# Designing a two-helix binder against a STAS domain

The target is a STAS domain-containing protein from Streptomyces; the sequence shown may be only one domain of it. The binder is a 72-residue minibinder.

Target sequence: MSLSQPTPRDDANAHAEVVGGDDPSRLREPSETAVPSRLSVRREDGGRLPPRLVLHFAGDLDVDTAFALRENLTVLAAHATGGVLVLNLSGITFCDTAGLYTLLAIRQTLPVAGVDVSLTQASAVLRAAADRAGLTGQLAFRDVS

Starting binder sequence: DDFDFDSVDEGDLHKIFDKLMKIMFKIIPEEGVKNPEDYLKVIEKFFRKLDKIFRRFRRKNDSSSAFFRLDD

Computed backbone of the complex, before any changes:
Amino acid sequence: MSLSQPTPRDDANAHAEVVGGDDPSRLREPSETAVPSRLSVRREDGGRLPPRLVLHFAGDLDVDTAFALRENLTVLAAHATGGVLVLNLSGITFCDTAGLYTLLAIRQTLPVAGVDVSLTQASAVLRAAADRAGLTGQLAFRDVS
Amino acid sequence: DDFDFDSVDEGDLHKIFDKLMKIMFKIIPEEGVKNPEDYLKVIEKFFRKLDKIFRRFRRKNDSSSAFFRLDD
């Protein structure tokens, strides 16, 4: 005899819906999402020459939020072509291995397109995750004065 | 090179990432490319491959859903 009602845990946004980038188990609550997703990115106007774009990250950087960042990366990079893309990481409260490798990929690939990348002000959580993964030297976090 | 992505654990991601980076840099044209968009297309293709790897890792492990939004 199994448990009384084991099966239909409601919509159990259970991982049964883990297929694909759009996770319908989240239900998106799209019409009422006044709250940002688990990762918010705020763009700061540079306005100077050469181009300088600063992105302020806050929240979780994980396999799902990093995916969305990667999907938008070329649009963001185009605004900093010939200049610098600064990622301010002080608001990162969680980061997994996928997030770390996304930061590394950004740092290592965008210079090929003429965009210098600086990873700045990494939160303690992010630095600890990078240390645990052995990626601190490759990520080269900076403390911008 | 053909890594068995179905048996990849977190320790193997470092090796896969390094191989993908080397392949990506070999595709970059040696001639002076004037349009950043050409390099961005190569980088976009690289990110699609990286995404496939991370989705395999997500399937084997646990994953939480999240959405990324750009503000202003």
């Amino acid at each position: 005899m199994s448990l009384s009602q084991p099966t239909p845990r409601d919509d159990a946004n259970a991982h049964a819906e883990v297929v694909g980038g759009d996770d319908p188990s989240r239900l998106r609550e799209p019409s009422e999402t006044a709250v940002p997703s688990r990762l918010s990115v705020r763009r700061e106007d540079g306005g100077r020459l050469p181009p300088r774009l600063v992105l302020h990250f806050a929240g979780d950087l994980d396999v799902d939020t990093a995916f969305a960042l990667r999907e938008n990366l070329t649009v963001l990079a185009a605004h900093a072509t010939g200049g610098v893309l600064v990622l301010n990481l002080s608001g990162i409260t969680f980061c997994d291995t996928a997030g770390l490798y996304t930061l590394l990929a950004i740092r290592q690939t965008l210079p090929v397109a003429g965009v210098d990348v600086s990873l700045t002000q990494a939160s303690a959580v992010l630095r600890a995750a990078a240390d645990r993964a052995g990626l601190t030297g490759q990520l080269a976090f900076r403390d911008v004065s | 090179d053909d890594f068995d992505f179905d048996s990849v654990d977190e320790g193997d991601l470092h090796k896969i990432f390094d191989k993908l980076m080397k392949i990506m840099f070999k595709i970059i044209p040696e001639e002076g490319v004037k349009n950043p968009e050409d390099y961005l297309k190569v980088i976009e293709k690289f990110f699609r491959k990286l995404d496939k790897i991370f989705r395999r890792f997500r399937r084997k492990n646990d994953s939480s859903s999240a959405f990324f939004r750009l503000d202003d």

## The site on the target

The surface considered here is mostly helical. Its nonpolar residues include the target's V63, F67, L73, L104, I106, L110 and V112, with small alanines between them. Y101 adds an aromatic ring, T74, Q108 and T109 add polar groups, and D64 and R70 carry opposite charges. A binder must therefore cover greasy surface and also answer a few polar and charged groups.

The structures and the outcomes below are both computed: each verdict condenses what a predicted structure suggests about the interface, and none is a laboratory measurement.

The binder contributes two helices, called helix 1 and helix 2, and a C-terminal tail. Each variant is built on the working design, meaning the best one so far.

## Helix 1: positions 17, 11 and 25

The first mutation is F17→Y, in helix 1. The starting design has no dependable predicted pose, so the contacts of F17 cannot be stated. F17→Y is predicted to improve binding, and Y17 enters the working design. In the new pose, Y17 lies against the target's Y101, L104, A105 and Q108. Its side chain hydrogen-bonds to the backbone of L104 and A105, and also to Q108. A likely reason is that tyrosine keeps the aromatic ring of phenylalanine and adds a hydroxyl that can serve these polar partners.

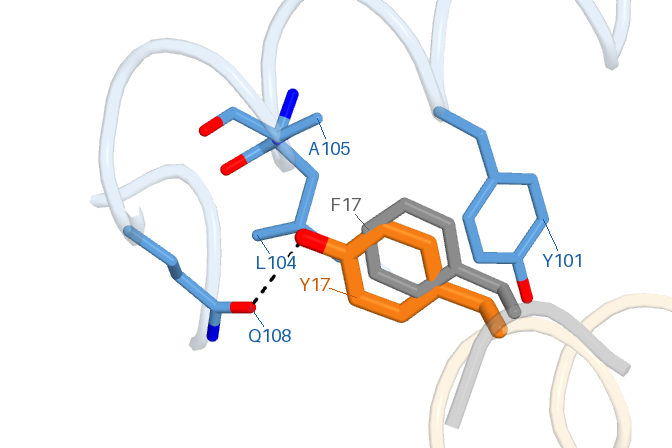
Close-up of F17→Y, with the old side chain in gray, the new one in orange and the target's Y101, L104, A105 and Q108 in blue. Dashes in these pictures mark polar contacts in a single prediction; the text follows the consensus of the predictions, so the two can differ.

Next comes G11→D, near the start of helix 1, where G11 has no lasting contact with the target. The flag on G11→D is a predicted one: possible no-op for affinity, so glycine stays. D11 finds no lasting partner either. Elsewhere, the binder's E10 loses a hydrogen bond to T97 and its L40 loses contact with T74, yet the prediction hardly moves. The contacts do not explain why those losses cost so little.

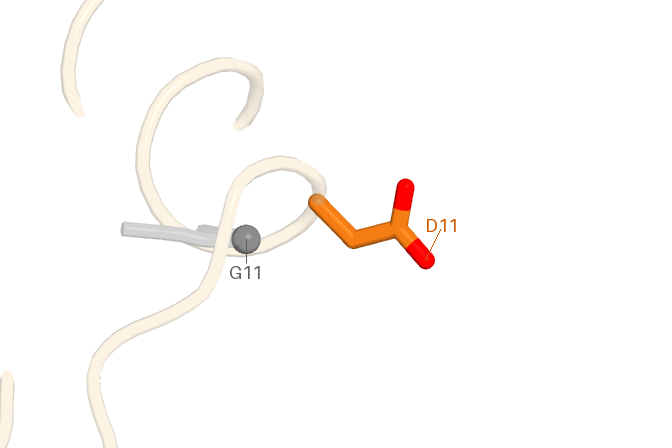
Close-up of G11→D, where no target residue is close enough to be drawn.

Further along helix 1, the mutation F25→L replaces a ring that rests against the target's V112. So, the F25→L variant versus the working design: they are predicted to bind about the same, and F25 is kept. L25 only grazes V112. The whole pose shifts, and the binder's R55 now reaches F67. That new contact may offset the weaker one at V112, though a shifted pose makes the bookkeeping uncertain.

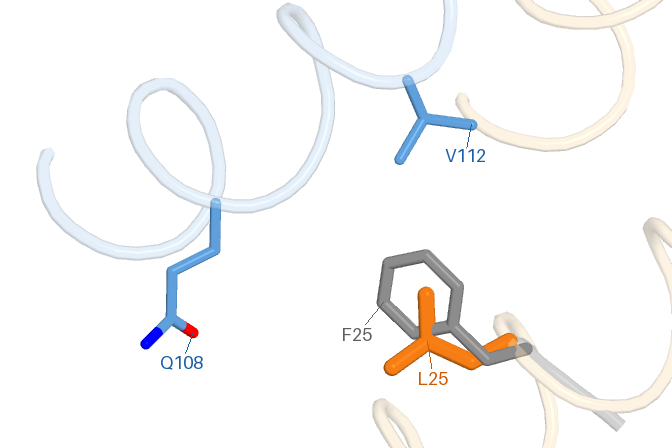
Close-up of F25→L, with the target's Q108 and V112.

## Helix 2 and the C-terminal tail

Y39→R sits in helix 2, where Y39 lies against the target's V112 and A113. Y39→R — predicted call: better. R39 joins Y17 in the working design. It still covers V112 and A113, and its side chain now also hydrogen-bonds to the backbone of V112. The pose shifts, and Y17 loses its hydrogen bond to the backbone of L104. Arginine probably suits this spot because its long chain can cover nonpolar surface while its charged end makes a polar contact.

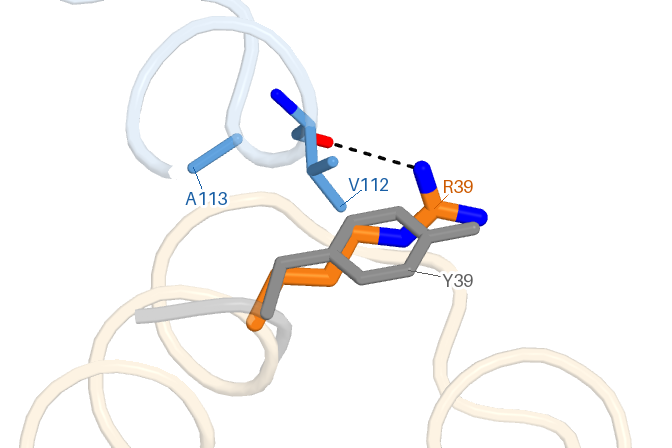
Close-up of Y39→R, with the target's V112 and A113.

In the tail, L70→E swaps a greasy residue for an acidic one. L70 has only marginal contact with the target's F94 and T97. Predicted affinity class for L70→E: essentially unaltered, so L70 remains. E70 has no lasting contact with the target. So little was touching here that there was probably little to lose.

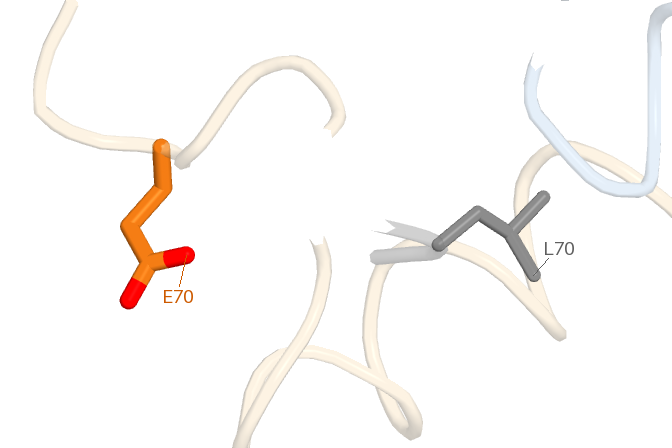
Close-up of L70→E, with the old binder laid onto the new pose and no target residue close enough to be drawn.

The next variant pairs two helix 2 mutations, F54→W and R58→L. F54 rests on the target's A98 and Y101. R58 lies against V63 and forms a salt bridge with D64. Predicted binding by this variant trails that of the working design, which keeps F54 and R58. W54 covers the same two residues as before, and L58 still touches V63 but has no charge to offer D64. Y17 regains its hydrogen bond to the backbone of L104 and reaches Q108, and D51 touches R70, while F47 loses L73. The missing salt bridge is a plausible cause, but the pair does not separate the two mutations.

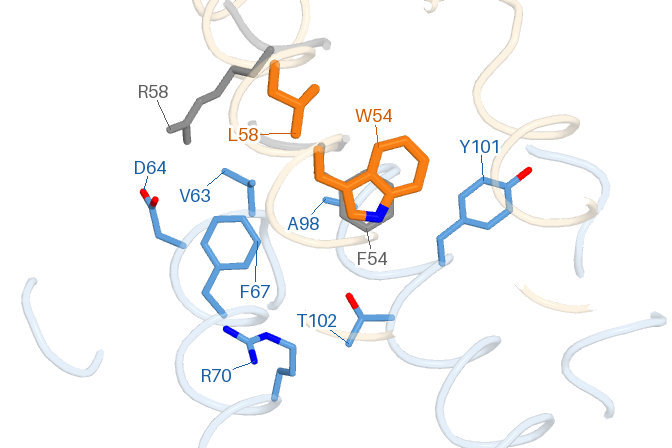
Close-up of F54→W and R58→L, with the target's V63, D64, F67, R70, A98, Y101 and T102.

Three mutations follow together: R39→E and F47→G in helix 2, and R69→L in the tail. R39 covers V112 and A113 and hydrogen-bonds to the backbone of V112. F47 fills a patch formed by the target's R70, L73, A105 and I106. R69 has no lasting contact. The trio is predicted to weaken binding by a large margin, and all three original residues stay. The variant has no dependable pose, so new contacts cannot be read from it. Removing the large F47 side chain could plausibly contribute, since glycine has nothing to fill that patch, but the blame cannot be divided among the three.

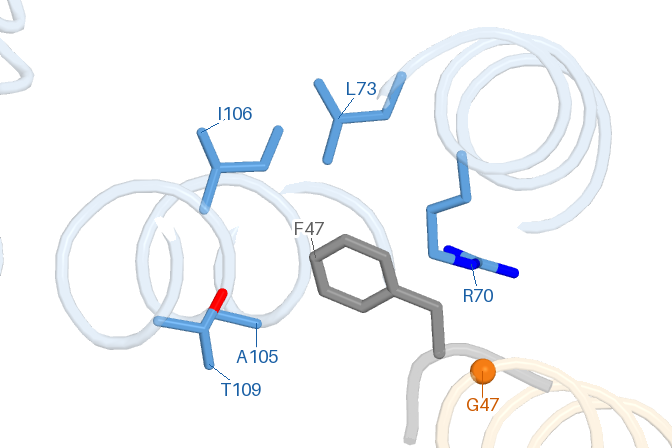
Close-up of F47→G, with the variant laid onto the earlier design's pose and the target's R70, L73, A105, I106 and T109.

## Across both helices, towards Y101 and R70

This variant combines H14→M and F25→K in helix 1 with F54→L in helix 2. H14 touches the target's Y101 and hydrogen-bonds to it, F25 rests on V112, and F54 covers A98 and Y101. The flag on the trio is, as a prediction, possible affinity gain, and M14, K25 and L54 all enter the working design. M14 gives up the hydrogen bond but touches both Y101 and L135. K25 still lies along V112, and L54 still covers A98 and Y101. One reading is that flexible, nonpolar methionine suits the surface around Y101 and L135, but no single mutation can claim the gain.

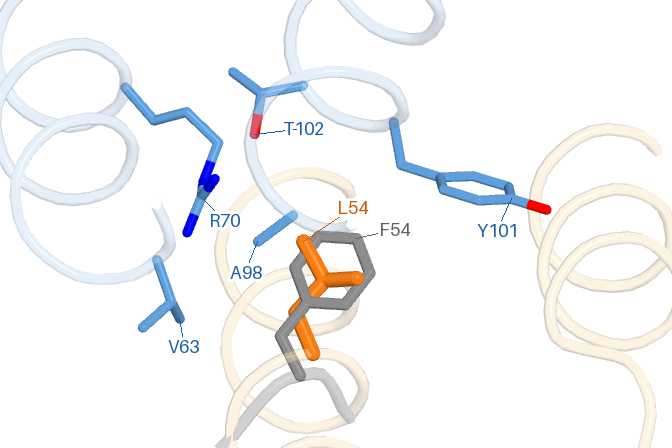
Close-up of F54→L, with the target's V63, R70, A98, Y101 and T102.

Two acidic positions in helix 2 change next: E44→D and D51→L. E44 touches the target's T74. D51 touches F67 and R70 and forms a salt bridge with R70. So, the E44→D, D51→L variant versus the working design: the variant is predicted to bind tighter, and D44 and L51 are carried forward. D44 now forms a salt bridge with R70 while still touching T74, and L51 covers A66, F67 and R70. The binder's R48 moves against R70 despite their like charges, and R55 loses a salt bridge with D64. Perhaps the pair helps by keeping an acidic partner for R70 while placing a nonpolar side chain beside F67.

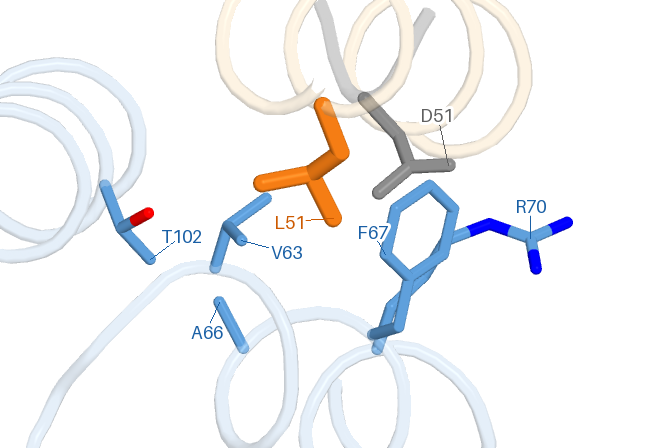
Close-up of D51→L, with the target's V63, A66, F67, R70 and T102.

Back in helix 1, E10→D shortens an acidic side chain that makes only slight contact with the target's T97 and Y101. E10→D — predicted call: no real difference, and E10 stays. D10 makes the same slight contacts. Charge is preserved and little surface is involved, which probably explains the quiet result.

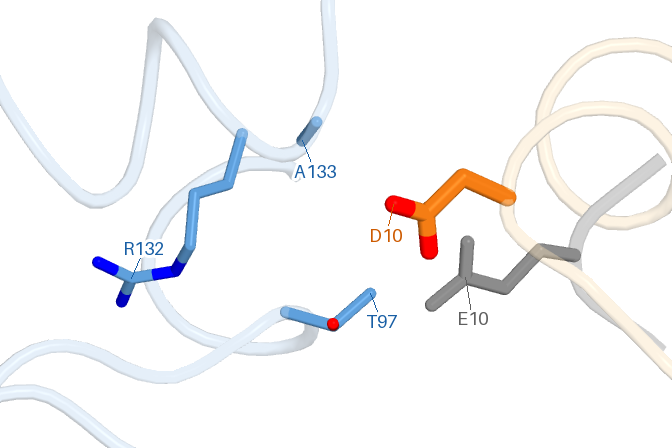
Close-up of E10→D, with the target's T97, R132 and A133.

The next pair is I43→W and R58→L, both in helix 2. I43 rests on the target's T109 and L110, and R58 holds its salt bridge with D64. Predicted affinity class for I43→W with R58→L: severely compromised, so I43 and R58 remain. Yet W43 touches L73, I106, T109, L110 and A113 and hydrogen-bonds to T109, while L58 touches V63 and A98. Other residues rearrange: D44 gains a hydrogen bond to T74, L40 trades T74 for A77, F47 gains T102, R39 loses V112 and F46 loses T109. Losing the charge partner of D64 may hurt, but the contacts do not explain so large a drop. A longer contact list is no guarantee of a better interface.

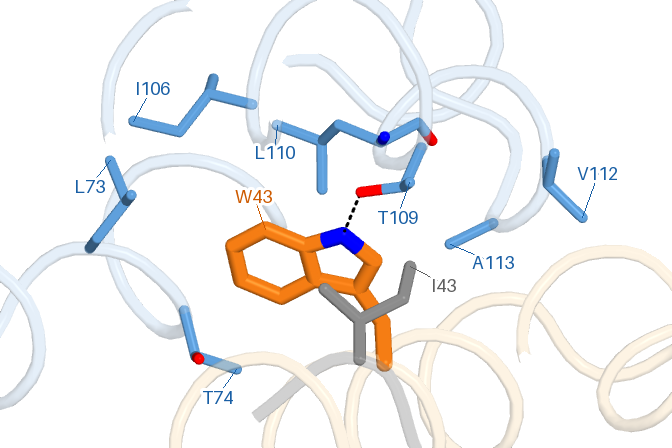
Close-up of I43→W, with the target's L73, T74, I106, T109, L110, V112 and A113.

R48→G tests the helix 2 arginine that lies against the target's R70. Predicted binding by the R48→G variant resembles that of the working design, and R48 stays. G48 only skims R70, while the backbone of D44 gains a hydrogen bond to R70. The lost contact may be balanced by relief from placing two positive charges together.

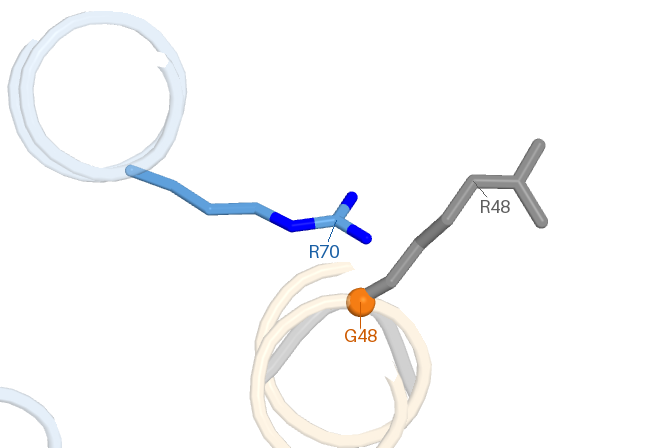
Close-up of R48→G, with the target's R70.

Now three mutations at once: K25→L in helix 1, with F47→E and R48→E in helix 2. K25 lies along V112, F47 covers R70, L73, A105 and I106, and R48 lies against R70. The combination is predicted to weaken binding, so none of it is kept. L25 has only slight contact with V112. E47 reaches R70 but not L73, A105 or I106, and E48 touches R70. L40 also loses T74. Acidic side chains may suit R70, but a charged residue is probably a poor substitute for F47 over the nonpolar part of its patch. The individual contributions remain unresolved.

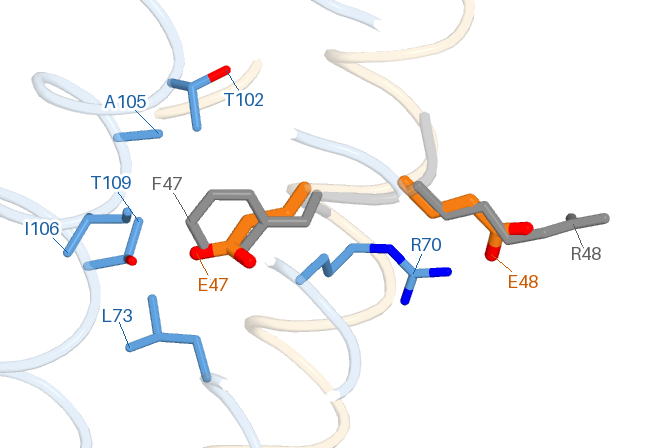
Close-up of F47→E and R48→E, with the target's R70, L73, T102, A105, I106 and T109.

## Further along the helices and the tail

K15→D in helix 1 and S63→A at the end of helix 2 come as a pair. Neither K15 nor S63 has a lasting contact with the target. The flag on K15→D with S63→A is a prediction of a possible no-op for affinity, and both original residues stay. D15 and A63 are equally without partners. With no direct contact before or after, a small effect is unsurprising, even though K15→D reverses a charge.

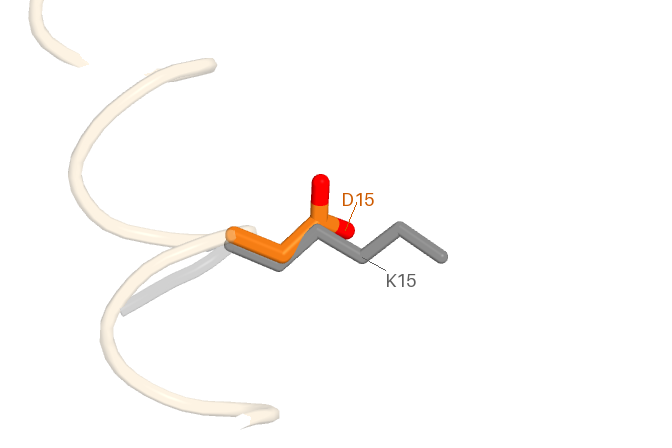
Close-up of K15→D, with the old binder laid onto the new pose and no target residue close enough to be drawn.

In the tail, F68→L exchanges an aromatic side chain for a smaller nonpolar one. F68 has no lasting contact with the target. So, the F68→L variant versus the working design: they are predicted to bind about the same, and F68 is retained. L68 has no lasting contact either, so the interface offers little reason for a change.

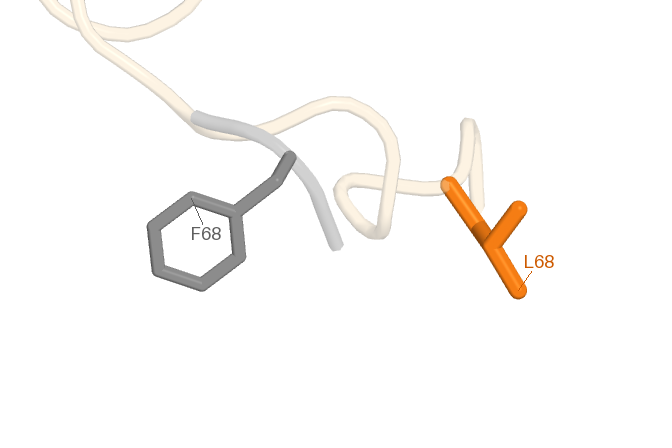
Close-up of F68→L, with the old binder laid onto the new pose and no target residue close enough to be drawn.

Three nonpolar residues change together in the next variant: M21→L in helix 1, with L40→S and I43→T in helix 2. M21 touches Q108 and T109, L40 covers T74, A78 and A113, and I43 rests on T109 and L110. M21→L, L40→S, I43→T — predicted call: worse. The working design keeps M21, L40 and I43. L21 touches only Q108, S40 has slight contact with T74 and A113, and T43 touches T109 and V112. M14 gains L104 and M24 gains V112, while K25 loses V112. Smaller, more polar side chains at 40 and 43 probably cover this nonpolar surface less well, though M21→L may also contribute.

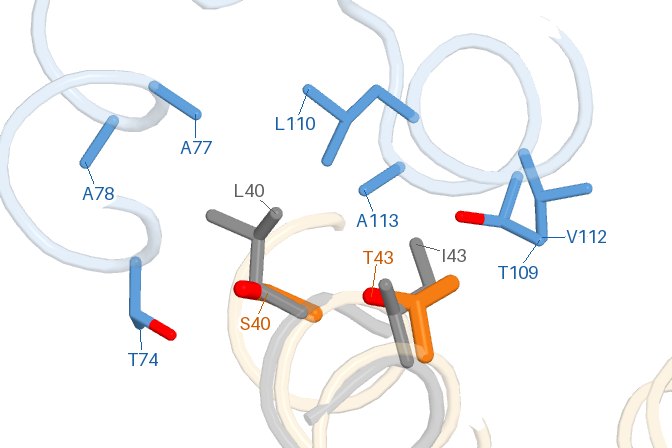
Close-up of L40→S and I43→T, with the target's T74, A77, A78, T109, L110, V112 and A113.

K52→I and K60→N both remove a positive charge from helix 2. K52 only brushes the target's F67, and K60 has no lasting contact. Predicted affinity class for K52→I with K60→N: essentially unaltered, so both lysines stay. I52 brushes F67 much as K52 did, and N60 remains without a partner. Both positions appear to be marginal to the interface.

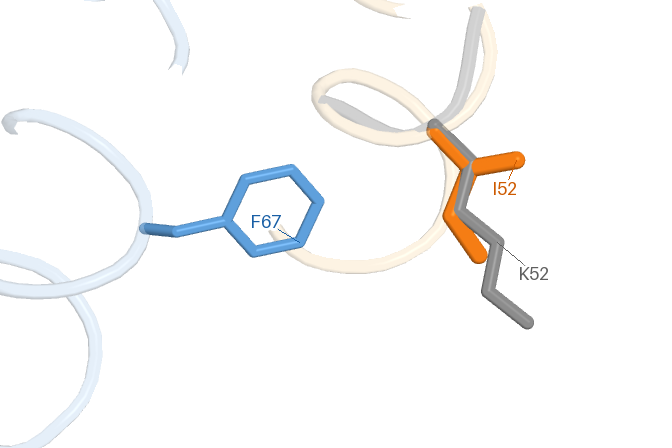
Close-up of K52→I, with the target's F67.

Y17→V returns to helix 1. In the working design, Y17 touches the target's Y101, L104 and A105, and its side chain hydrogen-bonds to Q108 and to the backbone of L104 and A105. Predicted binding by the Y17→V variant trails that of the working design by a wide margin, and Y17 stays. V17 touches only Y101. M21 gains A105, L40 gains A77 and D44 now lies against R70, but these do not make up the difference. Valine has neither an aromatic ring nor a hydroxyl, so it probably cannot replace either part of tyrosine's role.

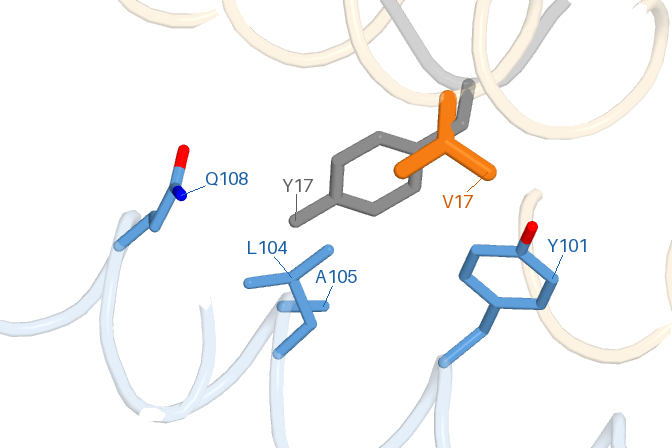
Close-up of Y17→V, with the target's Y101, L104, A105 and Q108.

## The final design

The best design overall is the working design that carries Y17, R39, M14, K25, L54, D44 and L51. It is predicted to bind far better than the starting design, with a confidently predicted interface. Whether it binds in reality is unknown.

Final binder sequence: DDFDFDSVDEGDLMKIYDKLMKIMKKIIPEEGVKNPEDRLKVIDKFFRKLLKILRRFRRKNDSSSAFFRLDD

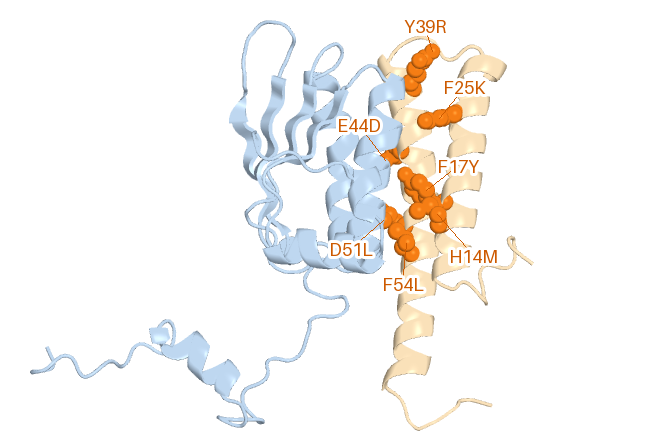
The whole final complex, with the target in pale blue, the binder in pale orange and the side chains that differ from the start shown as orange spheres.

## What this target wants from a binder

The clearest lesson is at binder position 17. The predictions favor tyrosine, which combines an aromatic ring with a hydroxyl facing the target's Y101, L104, A105 and Q108. Phenylalanine and valine both fare worse there in single-mutation comparisons. At position 39, they favor arginine over tyrosine, beside V112 and A113. Glutamate at 39 appears only in a losing combination, so its own effect is unknown.

Between these points, the predictions favor nonpolar cover: F47 over L73, A105 and I106, L40 near T74, A78 and A113, and I43 against T109 and L110. Replacing F47 with glycine or glutamate, L40 with serine, or I43 with threonine or tryptophan occurs only in losing combinations. These are cautions, not isolated verdicts.

Charge matters at the edges. An acidic D44 facing the target's R70, with nonpolar L51 beside F67, is favored as a pair. R58 facing D64 is worth keeping, since both variants with leucine there fare worse, each alongside another mutation. R48 seems dispensable, as glycine does about as well.

M14, K25 and L54 are favored together, so their separate merits stay open. Positions 10, 11, 68 and 70 tolerate the single changes tried, and the pairs at 15 with 63 and 52 with 60 are similarly quiet. The predictions favor leaving such positions for other design needs and avoiding the loss of tyrosine's ring and hydroxyl at 17, polar or undersized replacements in the nonpolar center, and unpaired charge near D64 and R70.